A binder at this site on the Streptomyces META domain-containing protein has to fit a largely polar surface. Arginines, acidic residues, serine and threonines lie among a few hydrophobic side chains, and burying polar groups means compensating for the water they lose.

Target: MSVPQPVTGVDWRVDSLTVGDTTRHAPAVARLRIDADGKAAGNLGCNQFSARVTVHGDHLTFGDLRTTRMACAPDRMDFERALSRALTTGTLLAKADDGKLTLTDGAGDRIQLSRGTPG

Starting nanobody: EVQLVESGGGVVQPGGSLRLSCAASGFTISDYWMYWYRQAAGIERELIARITDSGSTRYVDSVKGRFTISRDNSENTMYLQMNSLRAEDTGLYYCAKFTYDPGSGRYELIWGQGTLVTVSS

Folding the sequences together gives this model.
Amino acid sequence: MSVPQPVTGVDWRVDSLTVGDTTRHAPAVARLRIDADGKAAGNLGCNQFSARVTVHGDHLTFGDLRTTRMACAPDRMDFERALSRALTTGTLLAKADDGKLTLTDGAGDRIQLSRGTPG
Amino acid sequence: EVQLVESGGGVVQPGGSLRLSCAASGFTISDYWMYWYRQAAGIERELIARITDSGSTRYVDSVKGRFTISRDNSENTMYLQMNSLRAEDTGLYYCAKFTYDPGSGRYELIWGQGTLVTVSS
Repeated sequence: MSVPQPVTGVDWRVDSLTVGDTTRHAPAVARLRIDADGKAAGNLGCNQFSARVTVHGDHLTFGDLRTTRMACAPDRMDFERALSRALTTGTLLAKADDGKLTLTDGAGDRIQLSRGTPG
Repeated sequence: EVQLVESGGGVVQPGGSLRLSCAASGFTISDYWMYWYRQAAGIERELIARITDSGSTRYVDSVKGRFTISRDNSENTMYLQMNSLRAEDTGLYYCAKFTYDPGSGRYELIWGQGTLVTVSS
């Protein structure tokens, strides 16, 4: 029996986003933290964001996703939009192990993250 | 004004078929990711299918192989073809548009009113 790794209280670095069969590597600034009080915050690749998160067992639902309003290059804005969609359009199954977190929606799209530990 | 109007719901026997329509106005449907959700009584809406702006489709496991999402860009309309319907498919079906509102700084879904599908047994 593996010991569950905590999802909350961790500064997660977004490593990649998979939509369909296509995986995009995340910009280095993309980060996600989920707090035990039901708040989430981080960076979507361009803009900082805040959101509410509801935890139901191993499932997460994000809502009220709000951003700063910076403009970045088109590829960064495209990544931000894609990550925002992945966070907010469904309930995400969270699996955390060995300093890695995978969030998977019901359509099979997934966000892969790792603990944000400096070098 | 952005509007989504679902239609095509009705009563059907198990094993039957229906085609739902989502007529869009106030925007070009092919510029956006579009979604179908359903809501059974007493349950939160659940994602069932999506189509990207490039036309790529994905389905949740419970409908995969039975439902097909498509669109007709000349009619600005998205469709959900539902085959081999089961009692558990009964519910209110919504289309939705993913969008960003720069005025409020929000990423959000905009919904239609829903169309009722009843699979009677």

Numbering runs sequentially along each chain, without an antibody scheme, and every mutation is in the nanobody. All structures and binding effects here are computed, not measured, and may be mistaken.

## R106T

Binder R106, in CDR3, forms a salt bridge with target D64 but lies near the like charge of target R66. Should R106T be a priority to make?

No, predicted binding falls sharply. The mutant has no reliable placement on the target, so losing the salt bridge is only a possible cause in this sequence. The start remains the working design.

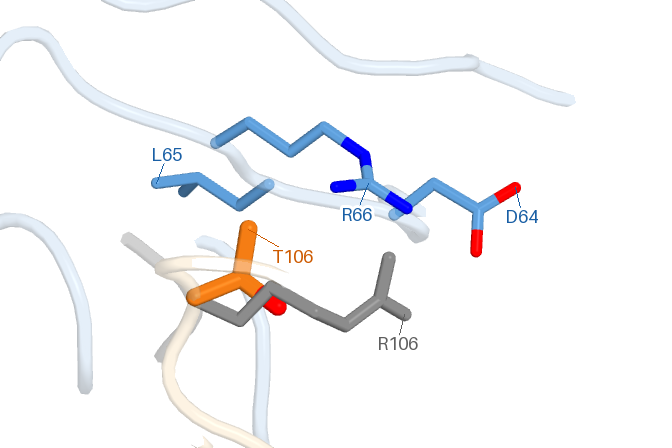
R106T is overlaid on the earlier pose, with the old side chain gray, the new one orange and target D64, L65 and R66 blue. Here and below, any dashes link polar atoms that lie close in one sampled model; the text goes by what most predictions agree on, which may be fewer bonds.

## T52E

Binder T52, in CDR2, makes no lasting target contact. Does T52E favour binding or disfavour it?

The prediction strongly disfavours it, and T52 stays. No dependable complex emerges, leaving the contacts unable to explain why.

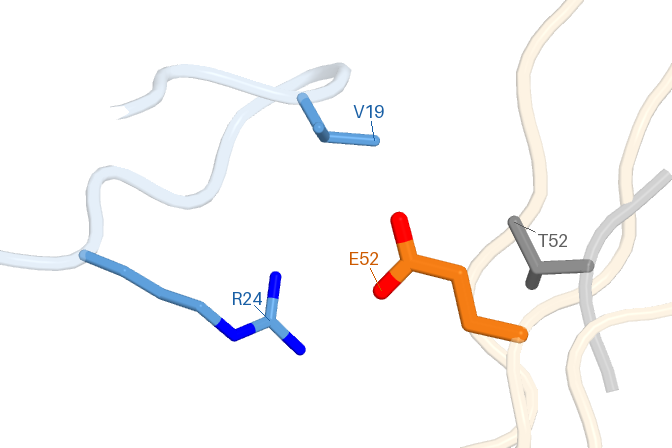
T52E is shown with target V19 and R24.

## E108G

Binder E108, in CDR3, also lacks a regular partner. Does the E108G mutant hold the target more tightly?

Seemingly yes: predicted binding improves, and E108G enters the working design. Glycine makes no lasting contact either, so the gain may be indirect, from removing a charge or freeing the loop's backbone.

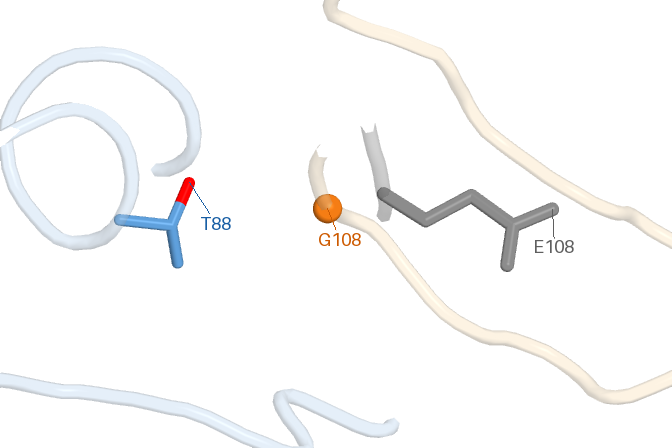
E108G is shown with target T88.

## Y100I

Binder Y100, in CDR3, hydrogen-bonds to target T67. Does Y100I deserve priority?

No, expected binding drops steeply, and the mutant's placement is uncertain. Isoleucine has neither the hydroxyl nor the flat ring, and either could help position CDR3.

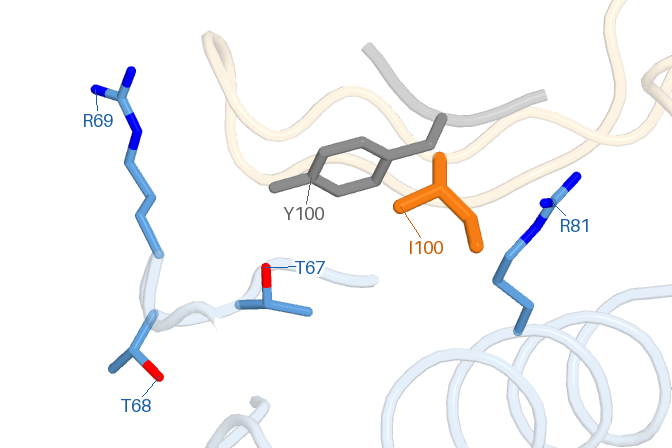
Y100I is shown with target T67, T68, R69 and R81.

## F98A

Binder F98, in CDR3, rests against the target's helical S84, R85 and T89. Does F98A help binding or hinder it?

It greatly hinders predicted binding, and no convincing complex forms. Alanine's methyl group probably leaves empty most of the space the ring fills.

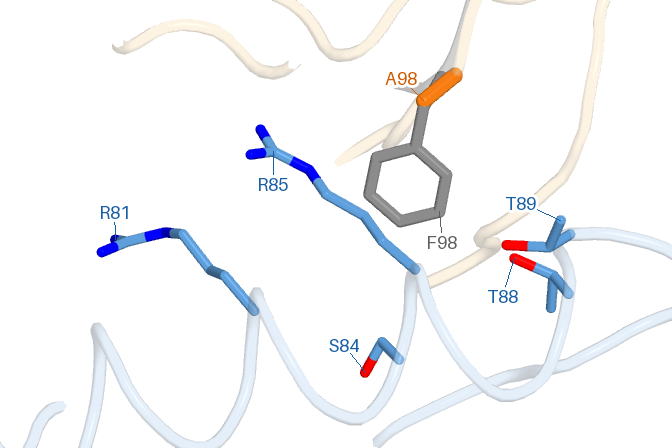
F98A is shown with target S84, R85 and T89.

## Y35W

Binder Y35, in CDR1, lies against target R85 and T89. Does Y35W tighten the grip?

Seemingly not; the modelled grip is far looser, with no settled binding geometry. Tryptophan is still aromatic, but its larger ring system may not fit here.

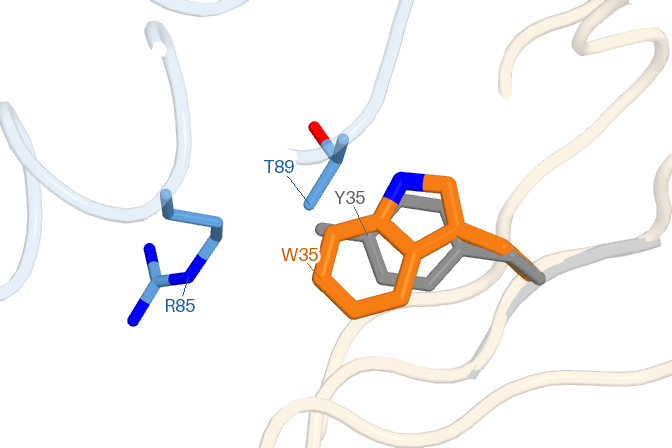
Y35W is overlaid on the earlier pose beside target R85 and T89.

## T52E with G108 present

The working design now carries E108G, and its T52 still has no lasting target contact. Is T52E worth prioritizing here?

Yes, predicted binding rises, and T52E is carried forward. The glutamate only grazes target V19, while binder R58 loses its salt bridge to target D21, so the contacts do not explain the gain. Only E108G distinguishes this from the earlier T52E mutant, suggesting that the two mutations interact.

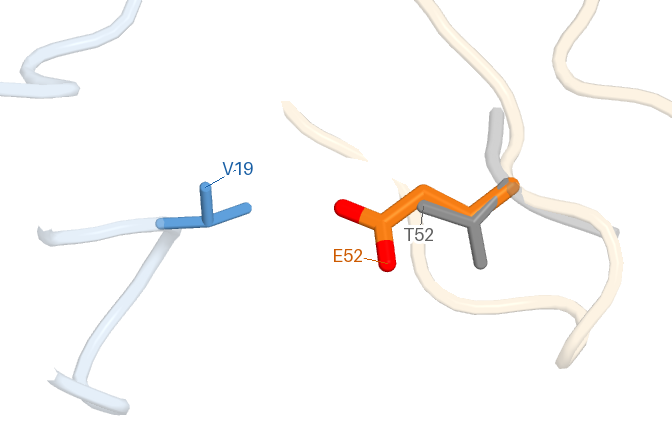
T52E is shown with target V19.

## F98Q

In the E108G/T52E working design, F98 still covers target S84, R85 and T89. Does F98Q favour binding?

It disfavours computed binding. Glutamine lies against target R85 and hydrogen-bonds to it, but binder Y35 loses its packing with target T89, as does binder Y107 with target E80 and R81. The added bond apparently cannot repay the looser fit.

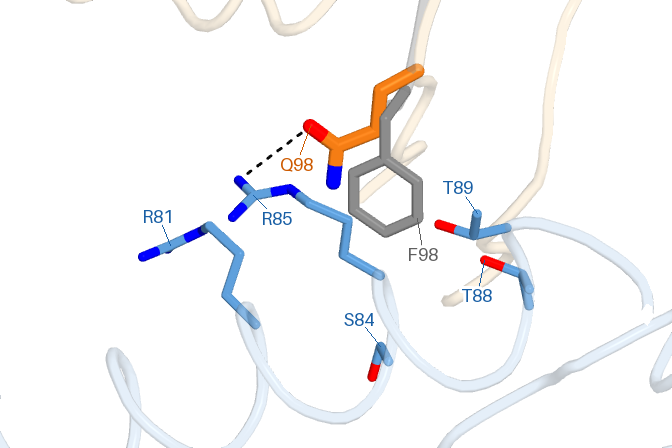
F98Q is shown with target R81, S84, R85 and T89.

## Y35S

Binder Y35 meets target R85 and T89. Does the Y35S mutant hold on more firmly?

Apparently not; its predicted hold is much weaker, and it cannot be placed reliably. Since both small serine and large tryptophan fare poorly, tyrosine's particular shape probably matters.

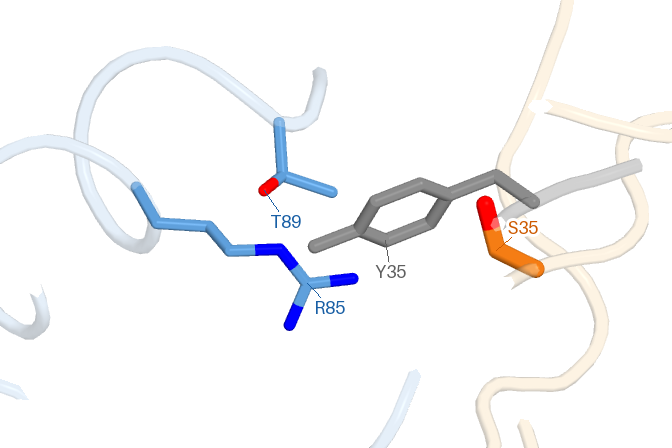
Y35S is shown with target R85 and T89.

## W33I

Binder W33, in CDR1, spans target V19 and R85. Should W33I move up the list to make?

No, modelled binding falls a long way. Isoleucine keeps contact with target R85 but not V19. Hydrophobicity alone seems insufficient without the broad indole's reach from helix to strand.

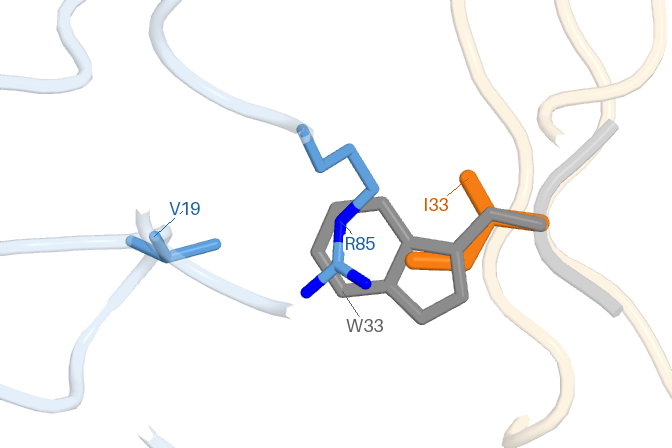
W33I is shown with target V19 and R85.

## F98S

Binder F98 sits against target S84, R85 and T89. Does F98S work for binding or against it?

Strongly against it, the prediction says. Serine merely brushes target R85. Packing is lost between binder Y35 and target T89 and between binder Y107 and target R81, along with binder G105's backbone hydrogen bond to target T67. Binder E44 gains a hydrogen bond to target T91 and binder Y100 meets target R81, but these apparently cannot replace the ring's support.

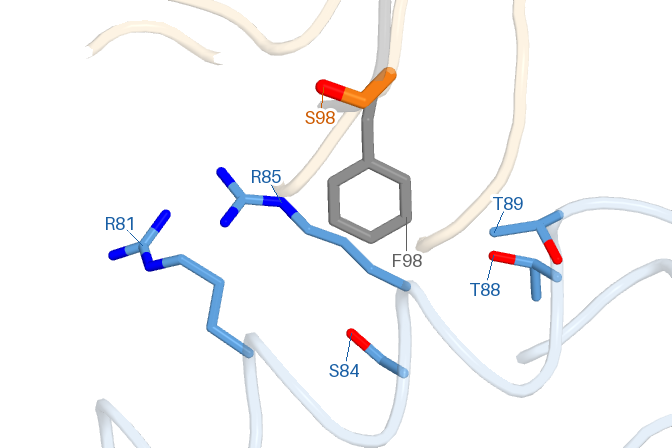
F98S is shown with target R81, S84, R85 and T89.

## W33S

Binder W33 lies across target V19 and R85. Does W33S give a firmer hold?

Seemingly not; the computed hold weakens greatly. Serine scarcely reaches target R85. Binder R50 gains a salt bridge to target D105, while binder R58 loses its hydrogen bond to the target's A107 backbone. As with isoleucine, lost packing surface is the likely cost.

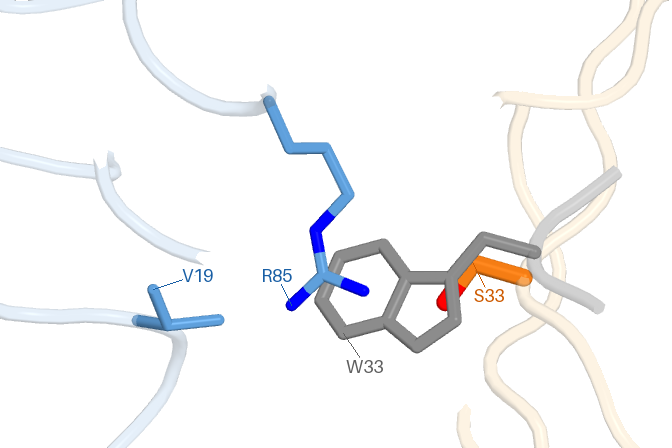
W33S is shown with target V19 and R85.

## F98L

Binder F98 contacts target S84, R85 and T89, and leucine is likewise hydrophobic. Should F98L take priority?

No, predicted binding is far poorer, with no trustworthy bound arrangement. Taken with alanine, glutamine and serine, this suggests a need for the ring's size and flatness.

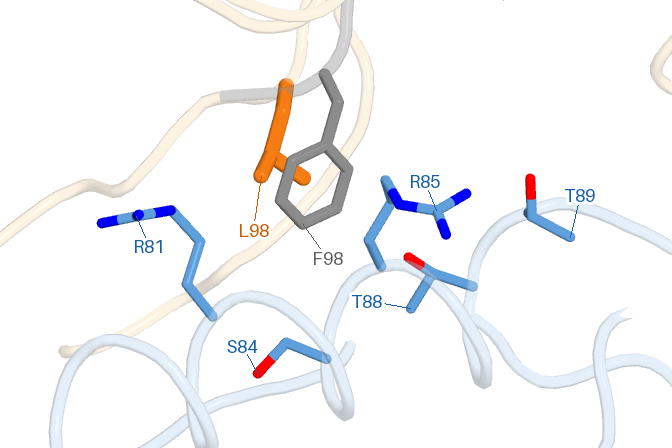
F98L is shown with target S84, R85 and T89.

## Y107K

Binder Y107, in CDR3, nestles among target L65, T67, E80, R81 and S84. It hydrogen-bonds to E80 and pairs backbones with L65. Does Y107K favour binding or disfavour it?

It heavily disfavours predicted binding. Lysine touches target L65 and T67 and hydrogen-bonds to T67, but the helix contacts vanish. Binder G105 loses a backbone hydrogen bond to target T67, and binder R106 its salt bridge to target D64. A flexible, charged chain probably cannot brace strand and helix as tyrosine does.

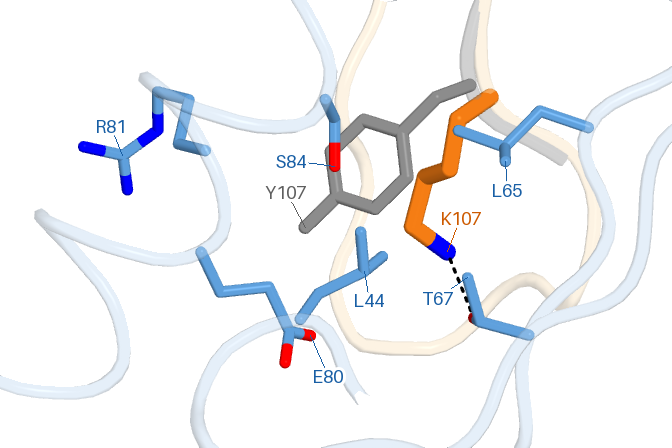
Y107K is shown with target L65, T67, E80, R81 and S84.

## R58M

Binder R58, in CDR2, hydrogen-bonds to the backbone of target A107. Does the R58M mutant cling more tightly?

Seemingly not; its expected grip is far weaker and its placement unresolved. Methionine is long and flexible, but its side chain cannot donate that hydrogen bond, which may explain the loss.

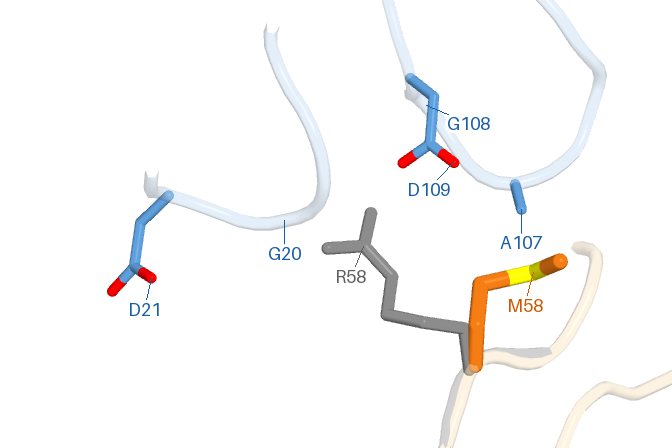
R58M is overlaid on the earlier pose near target D21, A107 and D109.

## R58Y

Binder R58 reaches the target's A107 backbone, in a stretch flanked by aspartates. Is R58Y one to prioritize?

No, computed binding drops sharply, without a clear bound structure. Tyrosine can donate a hydrogen bond, so arginine's geometry or positive charge may also count.

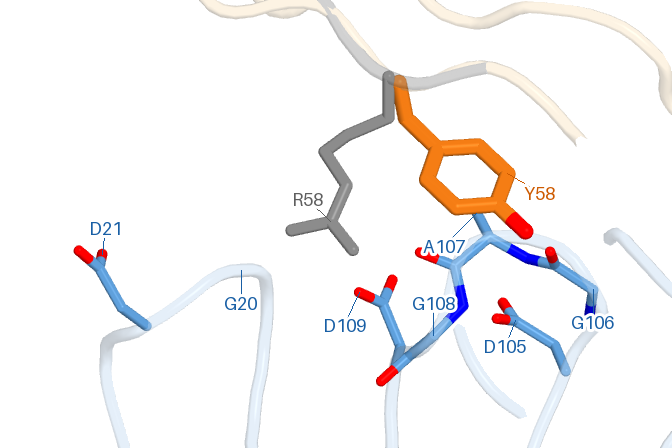
R58Y is overlaid on the earlier pose near target D21, D105, A107 and D109.

## R58I

Binder R58 bonds to the target's main chain at A107. Does R58I help binding or hurt it?

It hurts modelled binding badly, and no reliable complex results. All three replacements remove the guanidinium group, which plausibly suits this acidic neighbourhood.

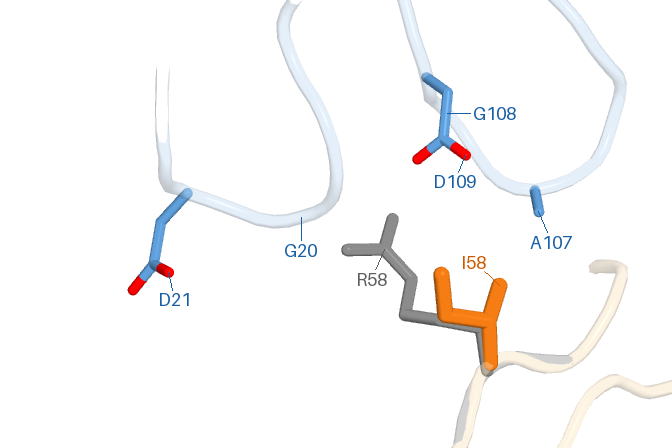
R58I is overlaid on the earlier pose near target D21, A107 and D109.

## L109V

Binder L109, in CDR3, leans on target T89. Does L109V strengthen the hold?

Apparently not; the predicted hold loosens greatly, and the binding geometry becomes uncertain. Valine is shorter and branches nearer the backbone, so it may fall short of the threonine.

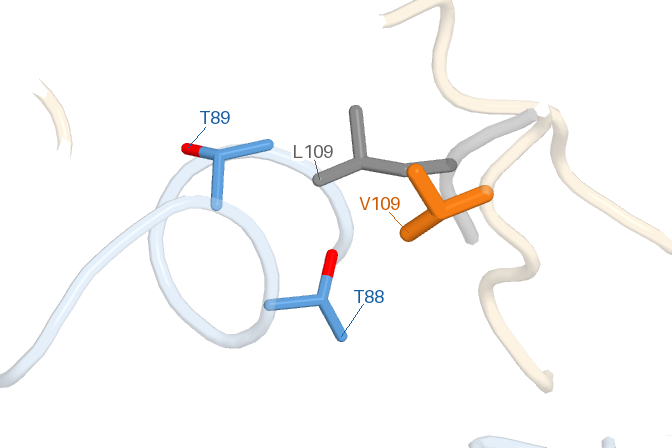
L109V is overlaid on the earlier pose beside target T88 and T89.

## R106T with E52 and G108 present

Binder R106 forms its salt bridge with target D64 and now presses against the like-charged target R66. Should R106T be prioritized in this background?

Yes, predicted binding rises, and R106T joins the working design. Threonine rests against target D64, and binder Y107 gains contact with target L44. Relief of charge repulsion may now outweigh the lost salt bridge. The same mutation fares far worse in the start, so any benefit seems to depend on E108G, T52E or both.

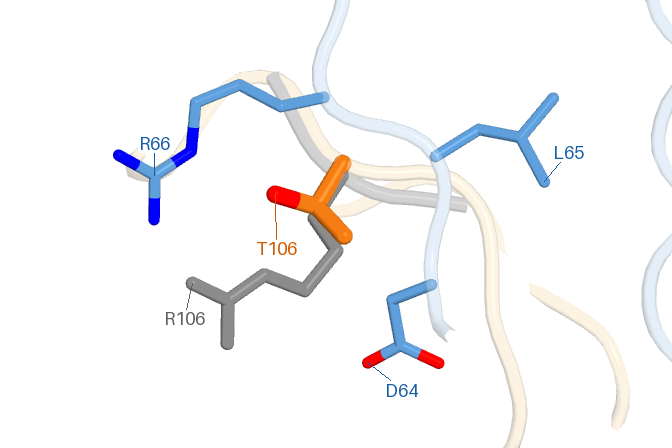
R106T is shown with target D64, L65 and R66.

## What the predictions favour

The best design overall is T52E/R106T/E108G, which ranks far above the start and has a confidently predicted interface.

Its sequence: EVQLVESGGGVVQPGGSLRLSCAASGFTISDYWMYWYRQAAGIERELIARIEDSGSTRYVDSVKGRFTISRDNSENTMYLQMNSLRAEDTGLYYCAKFTYDPGSGTYGLIWGQGTLVTVSS

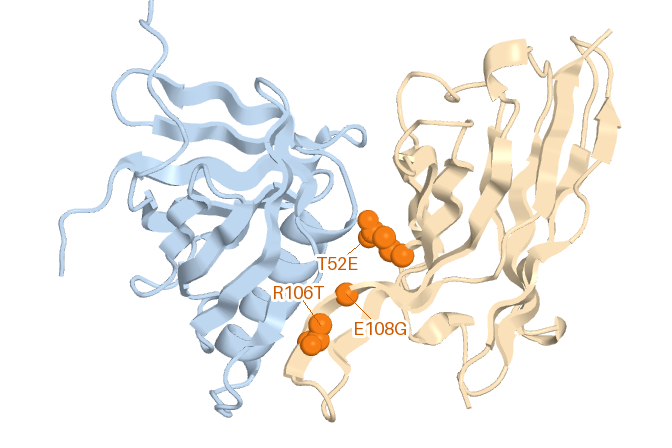
The whole complex shows the target in pale blue and the binder in pale orange, with side chains that differ from the start as orange spheres.

The predictions favour aromatic side chains against the target's helical surface. Binder W33 spans target V19 and R85, binder F98 covers target S84 and R85, and binder Y107 links the target's strand and helix while hydrogen-bonding to its E80. Binder Y35, Y37 and L109 gather around target T89.

Polar contacts surround this core. The CDR3 backbone bonds to target T67 and R69, binder R58 to the target's A107 backbone, and binder R50 pairs with target D109, although R50 and Y37 are untested by mutation. Tyrosine is preferred to isoleucine at binder position 100, despite having no lasting contact in the best design.

In the binder, the predictions argue against shrinking the aromatics, enlarging Y35, shortening L109 or replacing R58 with a neutral residue. They favour E52, T106 and G108 as a set, since neither T52E nor R106T helps alone.